Designing a minibinder against an Erythrobacter response regulator

The target is a response regulator from Erythrobacter sp., possibly a single domain of it: MVAKLLKGCHILIVEDDFYQAQDIRDTLQQAGVEIVGCRATVPDLDEILERSKIDIALLDINLGDTQSFDFARALDAKGIPCVFLTGYDVTVVPNDLNYAKFISKPAEASAVITALHQVHSEAPKASGGGGQQVKS

The starting binder: NSREEAERELERLIEQFIERRGGREPSIEMIIPFLVNALWKLRSAGEDPELAEVIEERIEELIEEYEGDTERLREGLEFVRSLN

Predicted complex (target, then binder):
């Protein structure tokens, strides 16, 4: 039901908790959305974009011994919005990334999907502009 | 990078996991998620395919020993296999 709000979206998932990634991906696939990548580590963004577009990304802030902020900056430079997951609430999103929505772990797949929908709907593609560049 | 070297590295990973838990032998319900996450990280990074293969085989062995419902565990393994 909630995942149908993202029908036609191309979604990238970077999450190092396998079971949370599996749960989110399975729910989205059942709704017919396109998962362009689902990884435990930040991928090469240009390689993914050669194969598909990315409408929105879901990023865990902490990925083992690294953080996803530099990758989020690369996404922002391409006009791609993101939703952050965090396990510790003490991590502060840098000011240049304050356009992103922030969700505390543990999170239900439905709550994550609702946040993805909110961020995606705030950057409508039909306007022809790069809505992700300006937080709506 | 040999099969034997990968098997030794798997043993080190399991020993480190056990040590972090105070030396207690983990149940299947604890060790499978640990190994699945390790496999997930290796496949995502495109690193050390021999270690990834050995980990995957160990997960399958543990699933066969598990007396509970294995459907979700096998779906998880298929998910990791589809990444790269």
């Amino acid at each position: 039901m909630v995942a149908k709000l993202l029908k036609g979206c191309h979604i990238l998932i970077v999450e190092d908790d396998f079971y949370q990634a599996q749960d989110i991906r399975d729910t989205l696939q059942q709704a017919g959305v396109e998962i362009v990548g689902c990884r435990a580590t930040v991928p090469d963004l240009d390689e993914i974009l050669e194969r598909s577009k990315i409408d929105i990304a879901l990023l865990d802030i902490n990925l083992g011994d690294t953080q996803s902020f530099d990758f989020a900056r690369a996404l922002d430079a391409k006009g791609i919005p993101c939703v952050f997951l965090t396990g510790y609430d003490v991590t502060v999103v840098p000011n240049d990334l304050n356009y992103a929505k922030f969700i505390s772990k543990p999170a239900e797949a439905s709550a994550v999907i609702t946040a993805l929908h909110q961020v995606h709907s705030e950057a409508p593609k039909a306007s022809g502009g790069g809505g992700q560049q300006v937080k709506s | 990078n040999s099969r034997e070297e990968a098997e030794r590295e798997l043993e080190r990973l399991i020993e480190q996991f056990i040590e972090r838990r105070g030396g207690r032998e983990p149940s299947i319900e604890m060790i499978i998620p640990f190994l699945v996450n390790a496999l997930w990280k290796l496949r995502s990074a495109g690193e050390d395919p021999e270690l990834a293969e050995v980990i995957e085989e160990r997960i399958e062995e543990l699933i066969e020993e598990y007396e509970g419902d294995t459907e979700r565990l096998r779906e998880g393994l298929e998910f990791v296999r589809s990444l790269n």

All structures and effects on binding described here are computed predictions, not laboratory measurements.

1. What happens when the starting binder takes the replacement V80Y, in helix 4? Result: Predicted affinity is higher, and this mutant becomes the working design. Valine rests against target F18, whereas tyrosine finds no lasting partner, and binder F79 also leaves F18. Meanwhile binder R72 gains a hydrogen bond to target Q22 and a salt bridge to target D26, so the benefit may be indirect.

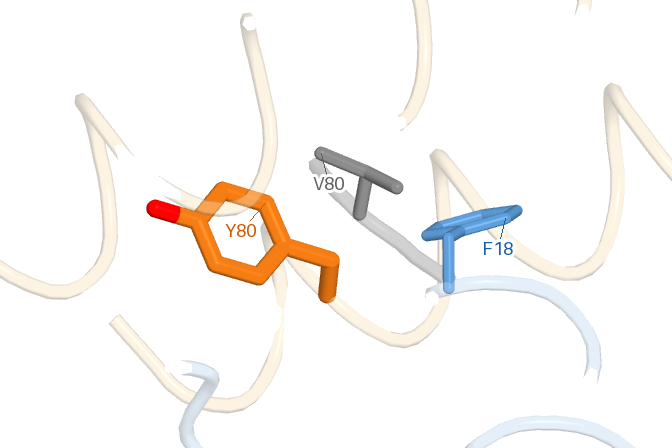
V80Y beside target F18, with the old side chain in gray, the new one in orange and the target in blue. These views use one predicted model apiece and draw its polar contacts as dashes; a bond that most other predictions lack is treated as absent in the text.

2. How does E75Q+L77M, also in helix 4, compare with the working design? Result: The pair lowers predicted affinity. Glutamine removes a negative charge near target D26 but gives up the salt bridge to target R25, and methionine loses leucine's contact with target F18. Binder R72 lets go of target Q22 and D26, although binder F79 and Y80 now reach F18. Either replacement could be responsible.

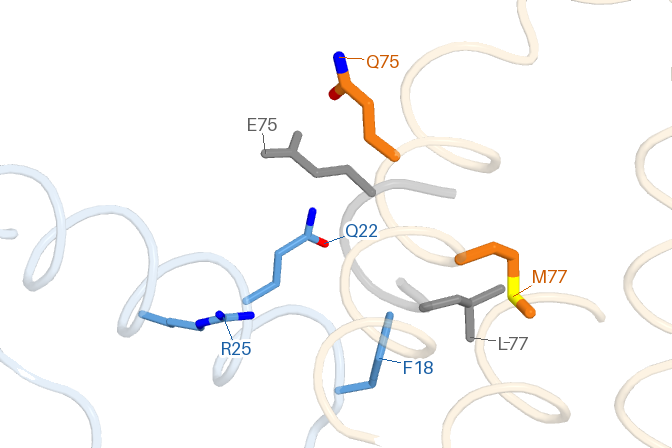
E75Q+L77M with target F18, Q22 and R25.

3. What if F79M exchanges a ring in helix 4 for a flexible chain? Result: Predicted affinity rises, and F79M joins the working design. Phenylalanine lies against target R25 and I35; methionine, in a shifted pose, meets target F18 and Q22. Binder Y80 also reaches F18, while binder R72 loses target Q22 and D23. Better burial of the greasy F18 ring plausibly outweighs those losses.

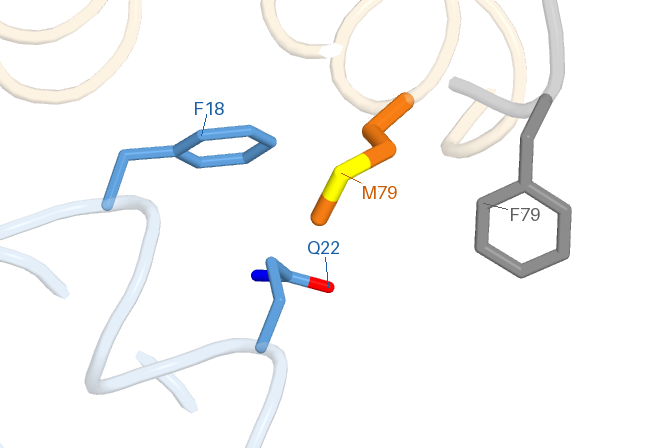
F79M with target F18 and Q22, the old binder laid onto the new pose.

4. What comes of adding hydrophobic bulk to helices 2 and 4 with N37I+L83W? Result: This mutant has lower predicted affinity. Isoleucine touches target D17 and Y19, but its side chain cannot make asparagine's hydrogen bond to the backbone of target F18. Tryptophan leans on target F18, Q22, R25 and C38, a patch that leucine only skims. The missing hydrogen bond may cost more than the added contact returns, though the two effects are not separated.

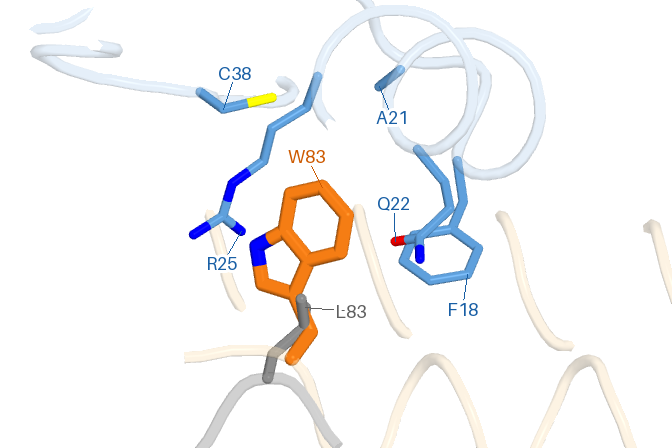
L83W with target F18, A21, Q22, R25 and C38.

5. Suppose V36I+Y80V enlarges a helix 2 side chain and restores the original valine in helix 4? Result: Predicted affinity falls. Binder V36 touches both target F18 and Y19, while isoleucine keeps only F18. Position 80 meets F18 either way, and new contacts appear elsewhere, including binder M79 with target R25. Losing Y19 may matter, as may undoing the earlier V80Y.

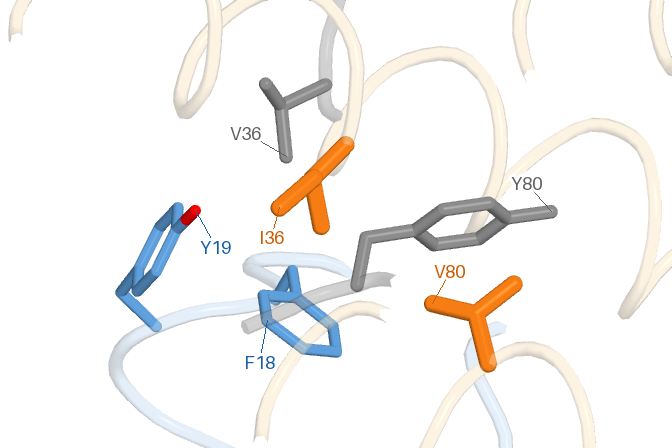
V36I+Y80V with target F18 and Y19.

6. How does the binder respond to R20D+S44V, in helices 1 and 2? Result: Predicted affinity is much lower, and the binder can no longer be placed reliably on the target. Binder R20 has no regular target partner, but S44 hydrogen-bonds to the backbone of target A40 and sits against target T41. Valine lacks the hydroxyl for that bond, which makes it a suspect, although the charge reversal at position 20 cannot be cleared.

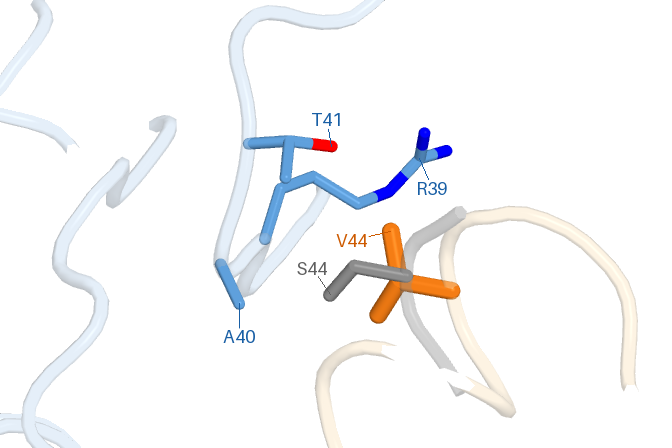
S44V with target R39, A40 and T41.

7. What does W40Y, one aromatic residue for another in helix 2, do? Result: Predicted affinity drops sharply. Tryptophan hydrogen-bonds to the backbone of target E15 and nestles among target D16, F18, A21, C38, R39 and A40. Tyrosine keeps that bond and adds one to the R39 backbone, yet loses A21 and C38. The larger double ring probably fills this site in a way that an extra hydrogen bond cannot replace.

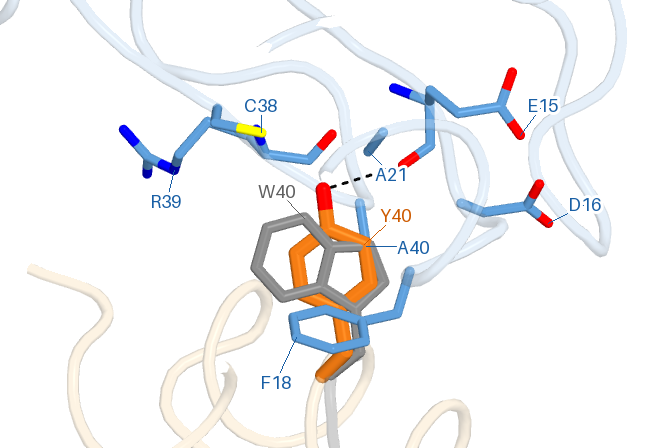
W40Y with target E15, D16, F18, A21, C38, R39 and A40.

8. What if N37Q lengthens the amide side chain in helix 2 by one carbon? Result: The mutant comes out far lower in predicted affinity. Glutamine keeps the hydrogen bond to the target F18 backbone and adds one to that of D16, but the pose moves. Binder M79 leaves target F18 and Q22, and binder K41 leaves D16, while binder R72 gains salt bridges to target D23 and D26. In this setting the new polar contacts seem to come at the expense of packing.

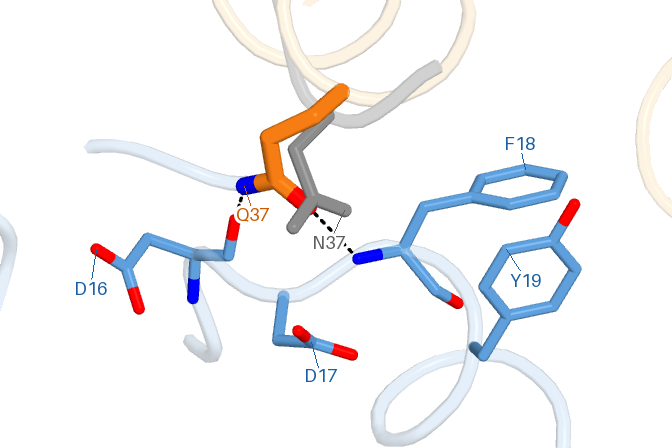
N37Q with target D16, D17, F18 and Y19.

9. Where does K41L+L83I, in helices 2 and 4, leave the binder? Result: Its predicted affinity is lower. Lysine lies against target D16, whereas leucine only brushes target A40 and T41. Position 83 grazes target F18, Q22 and R25 both before and after. Removing a positive charge beside the acidic D16 is a plausible cause, but it is not tested alone.

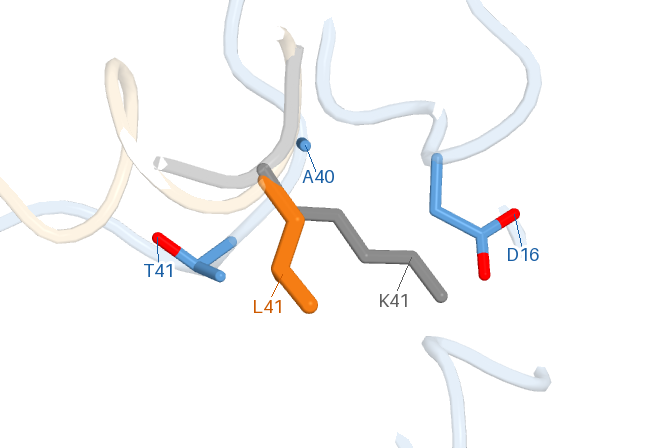
K41L with target D16, A40 and T41.

10. What follows when W40F+S44L makes two helix 2 side chains purely hydrophobic? Result: There is a large fall in predicted affinity, with no trustworthy arrangement of the complex. Phenylalanine cannot supply tryptophan's hydrogen bond to the target E15 backbone, nor leucine serine's to the target A40 backbone. Together with mutants 6 and 7, this suggests that both shape and hydrogen bonding matter here.

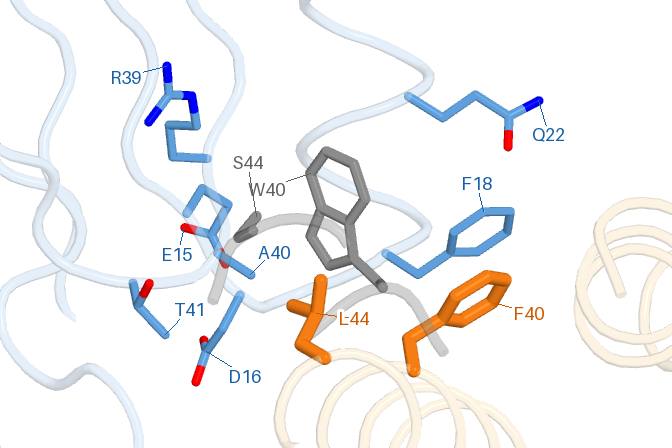
W40F+S44L with target E15, D16, F18, Q22, R39, A40 and T41.

11. How does R20K+N37Q fare, pairing the glutamine with a conservative helix 1 replacement? Result: Predicted affinity is far lower than the working design's. Neither arginine nor lysine at position 20 holds on to the target. Glutamine again bonds to the backbones of target D16 and F18, while binder M79 loses F18 and binder V36 loses target Y19. The resemblance to mutant 8 points to N37Q.

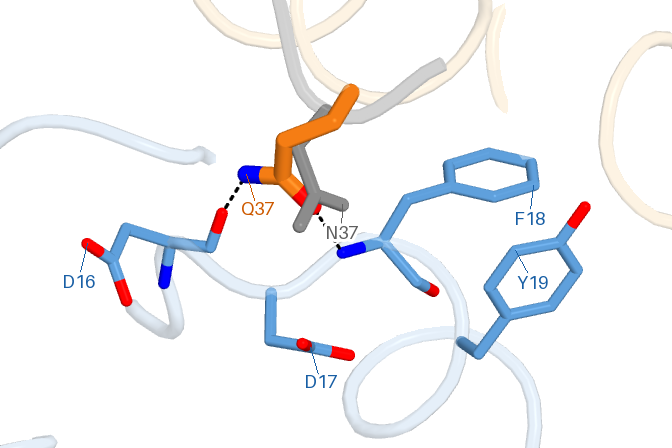
N37Q, from R20K+N37Q, with target D16, D17, F18 and Y19.

12. And how does N37Q+Y80L fare, pairing it with a smaller residue in helix 4? Result: Predicted affinity is higher, and both replacements enter the working design. Glutamine bonds to the backbones of target D16 and F18, and leucine takes over tyrosine's contact with F18. Binder W40 trades its packing against D16 for a hydrogen bond to that residue's backbone, and binder R72 gains target Q22 and D23.

Only Y80L separates this mutant from mutant 8, and this time binder M79 stays on target F18. Leucine may leave room for glutamine's bonds without disturbing the packing.

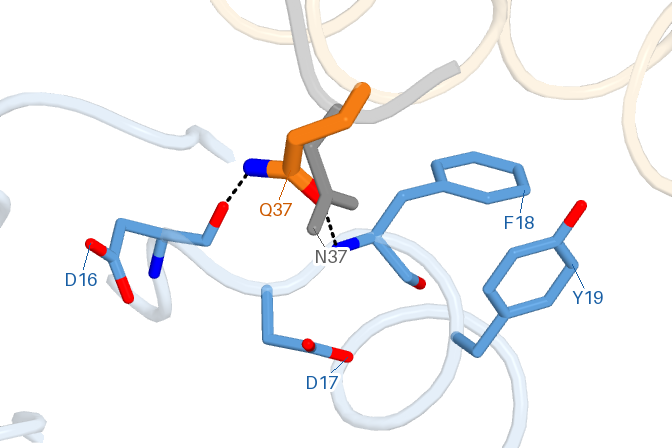
N37Q, from N37Q+Y80L, with target D16, D17, F18 and Y19.

13. What is the effect of A45S+R72K, in helices 2 and 4? Result: It lowers predicted affinity. Position 45 has only a glancing contact with target T41 either way. Arginine lies along target Q22 and forms salt bridges with target D23 and D26, while lysine merely grazes Q22. Positive charge alone appears insufficient, perhaps because arginine's broad tip can span both acids.

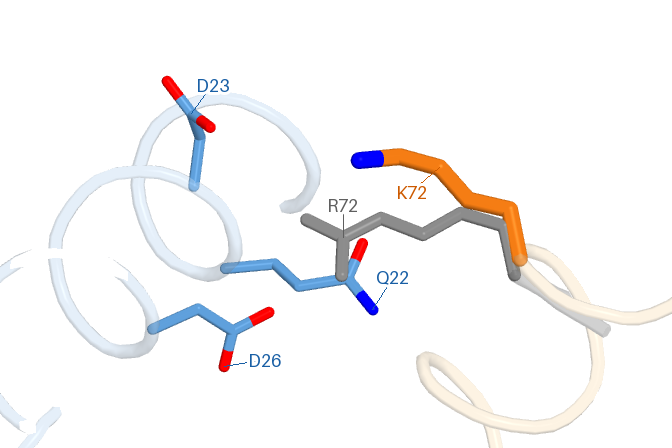
R72K with target Q22, D23 and D26.

14. What about P33R+R72H, which adds an arginine to helix 2 and removes one from helix 4? Result: Predicted affinity goes down. The new arginine touches target Y19 just as proline does, but histidine keeps none of the contacts with target Q22, D23 and D26. Binder M79 also loses target A21. Shorter and mostly uncharged, histidine is the likelier cause, though P33R may contribute.

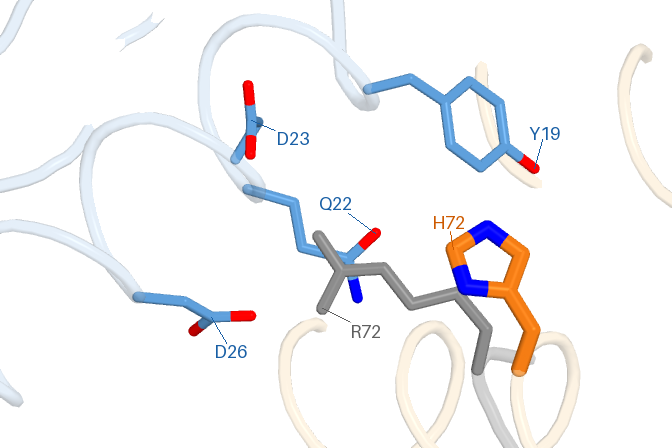
R72H with target Y19, Q22, D23 and D26.

15. What happens if V36Y places a ring in helix 2? Result: Predicted affinity is essentially unchanged, and the working design keeps valine. Both side chains rest against target F18 and Y19. The site apparently tolerates the extra bulk, but the ring finds no new partner.

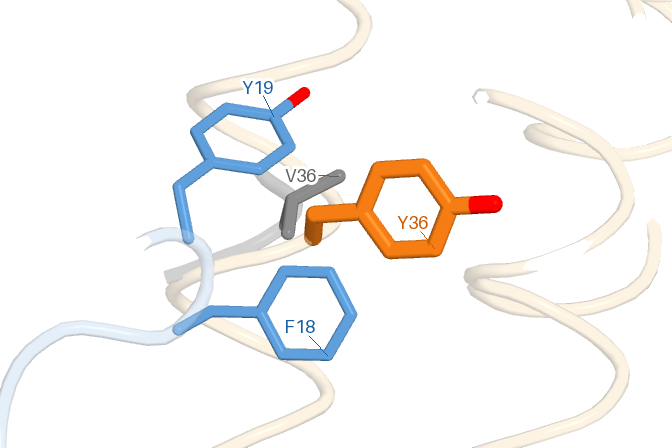
V36Y with target F18 and Y19.

16. How does K41R+N84F, in helix 2 and at the binder's tail, compare? Result: The mutant has higher predicted affinity and becomes the working design. Lysine by now only skims target D16 and A40, whereas arginine forms a salt bridge with D16. Phenylalanine lightly touches target C38, where asparagine has no stable contact. Binder S44 and S82 gain hydrogen bonds to target R39 and R25 respectively, and binder L83 settles against C38. The salt bridge is an attractive explanation, but neither replacement is tested alone.

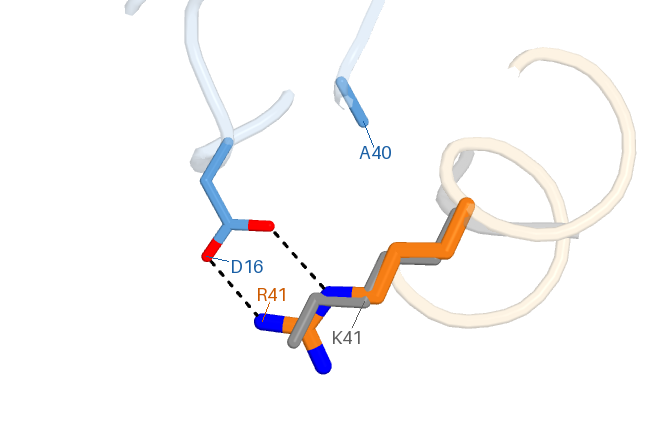
K41R with target D16 and A40.

17. What if G76Y gives a helix 4 glycine an aromatic side chain? Result: Predicted affinity is much lower, so glycine stays. Glycine sits just within reach of target F18 and Q22, while tyrosine presses against F18 and Y19. Binder R72 loses its hold on Q22, and binder S44 its hydrogen bond to target R39. The ring may act as a wedge where the helix needs to approach closely.

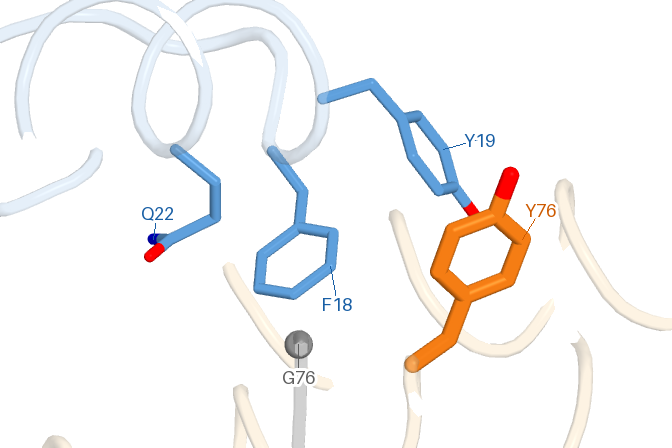
G76Y with target F18, Y19 and Q22.

The best design is mutant 16, which differs from the start by N37Q+K41R+F79M+V80L+N84F. Its predicted affinity is far higher than the starting binder's, and its interface is modelled with confidence.

Its sequence: NSREEAERELERLIEQFIERRGGREPSIEMIIPFLVQALWRLRSAGEDPELAEVIEERIEELIEEYEGDTERLREGLEMLRSLF

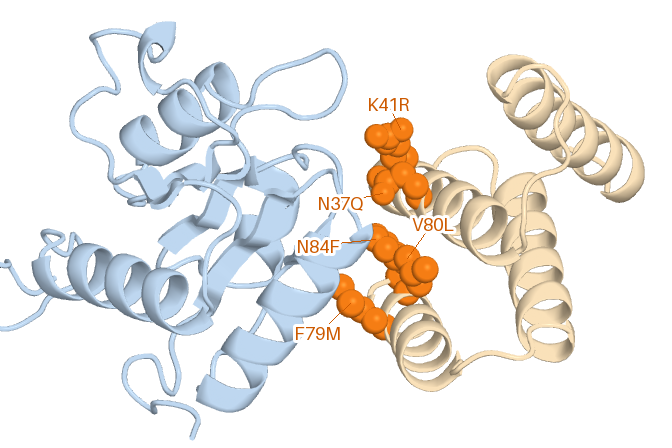
The final complex, with the target in pale blue, the binder in pale orange and the side chains that differ from the start as orange spheres.

What, then, does this target want from a binder? The predictions favor hydrophobic cover for target F18 and Y19, supplied by binder P33 and V36 in helix 2 and by a flexible M79 and a medium-sized L80 in helix 4. They also favor hydrogen bonds to the target's backbone from a large tryptophan at binder position 40, a small serine at 44 and an amide at 37. Glutamine is favored there with leucine at 80, but not with tyrosine.

Around this core, the predictions favor arginine facing the target's acids: binder R72 for target D23 and D26, and probably binder R41 for target D16. They argue against a smaller ring at binder position 40 and a bulky one at 76. With less certainty, because the replacements come in pairs, they also argue against hydrophobic residues at binder positions 37, 41 and 44, and against lysine or histidine at 72.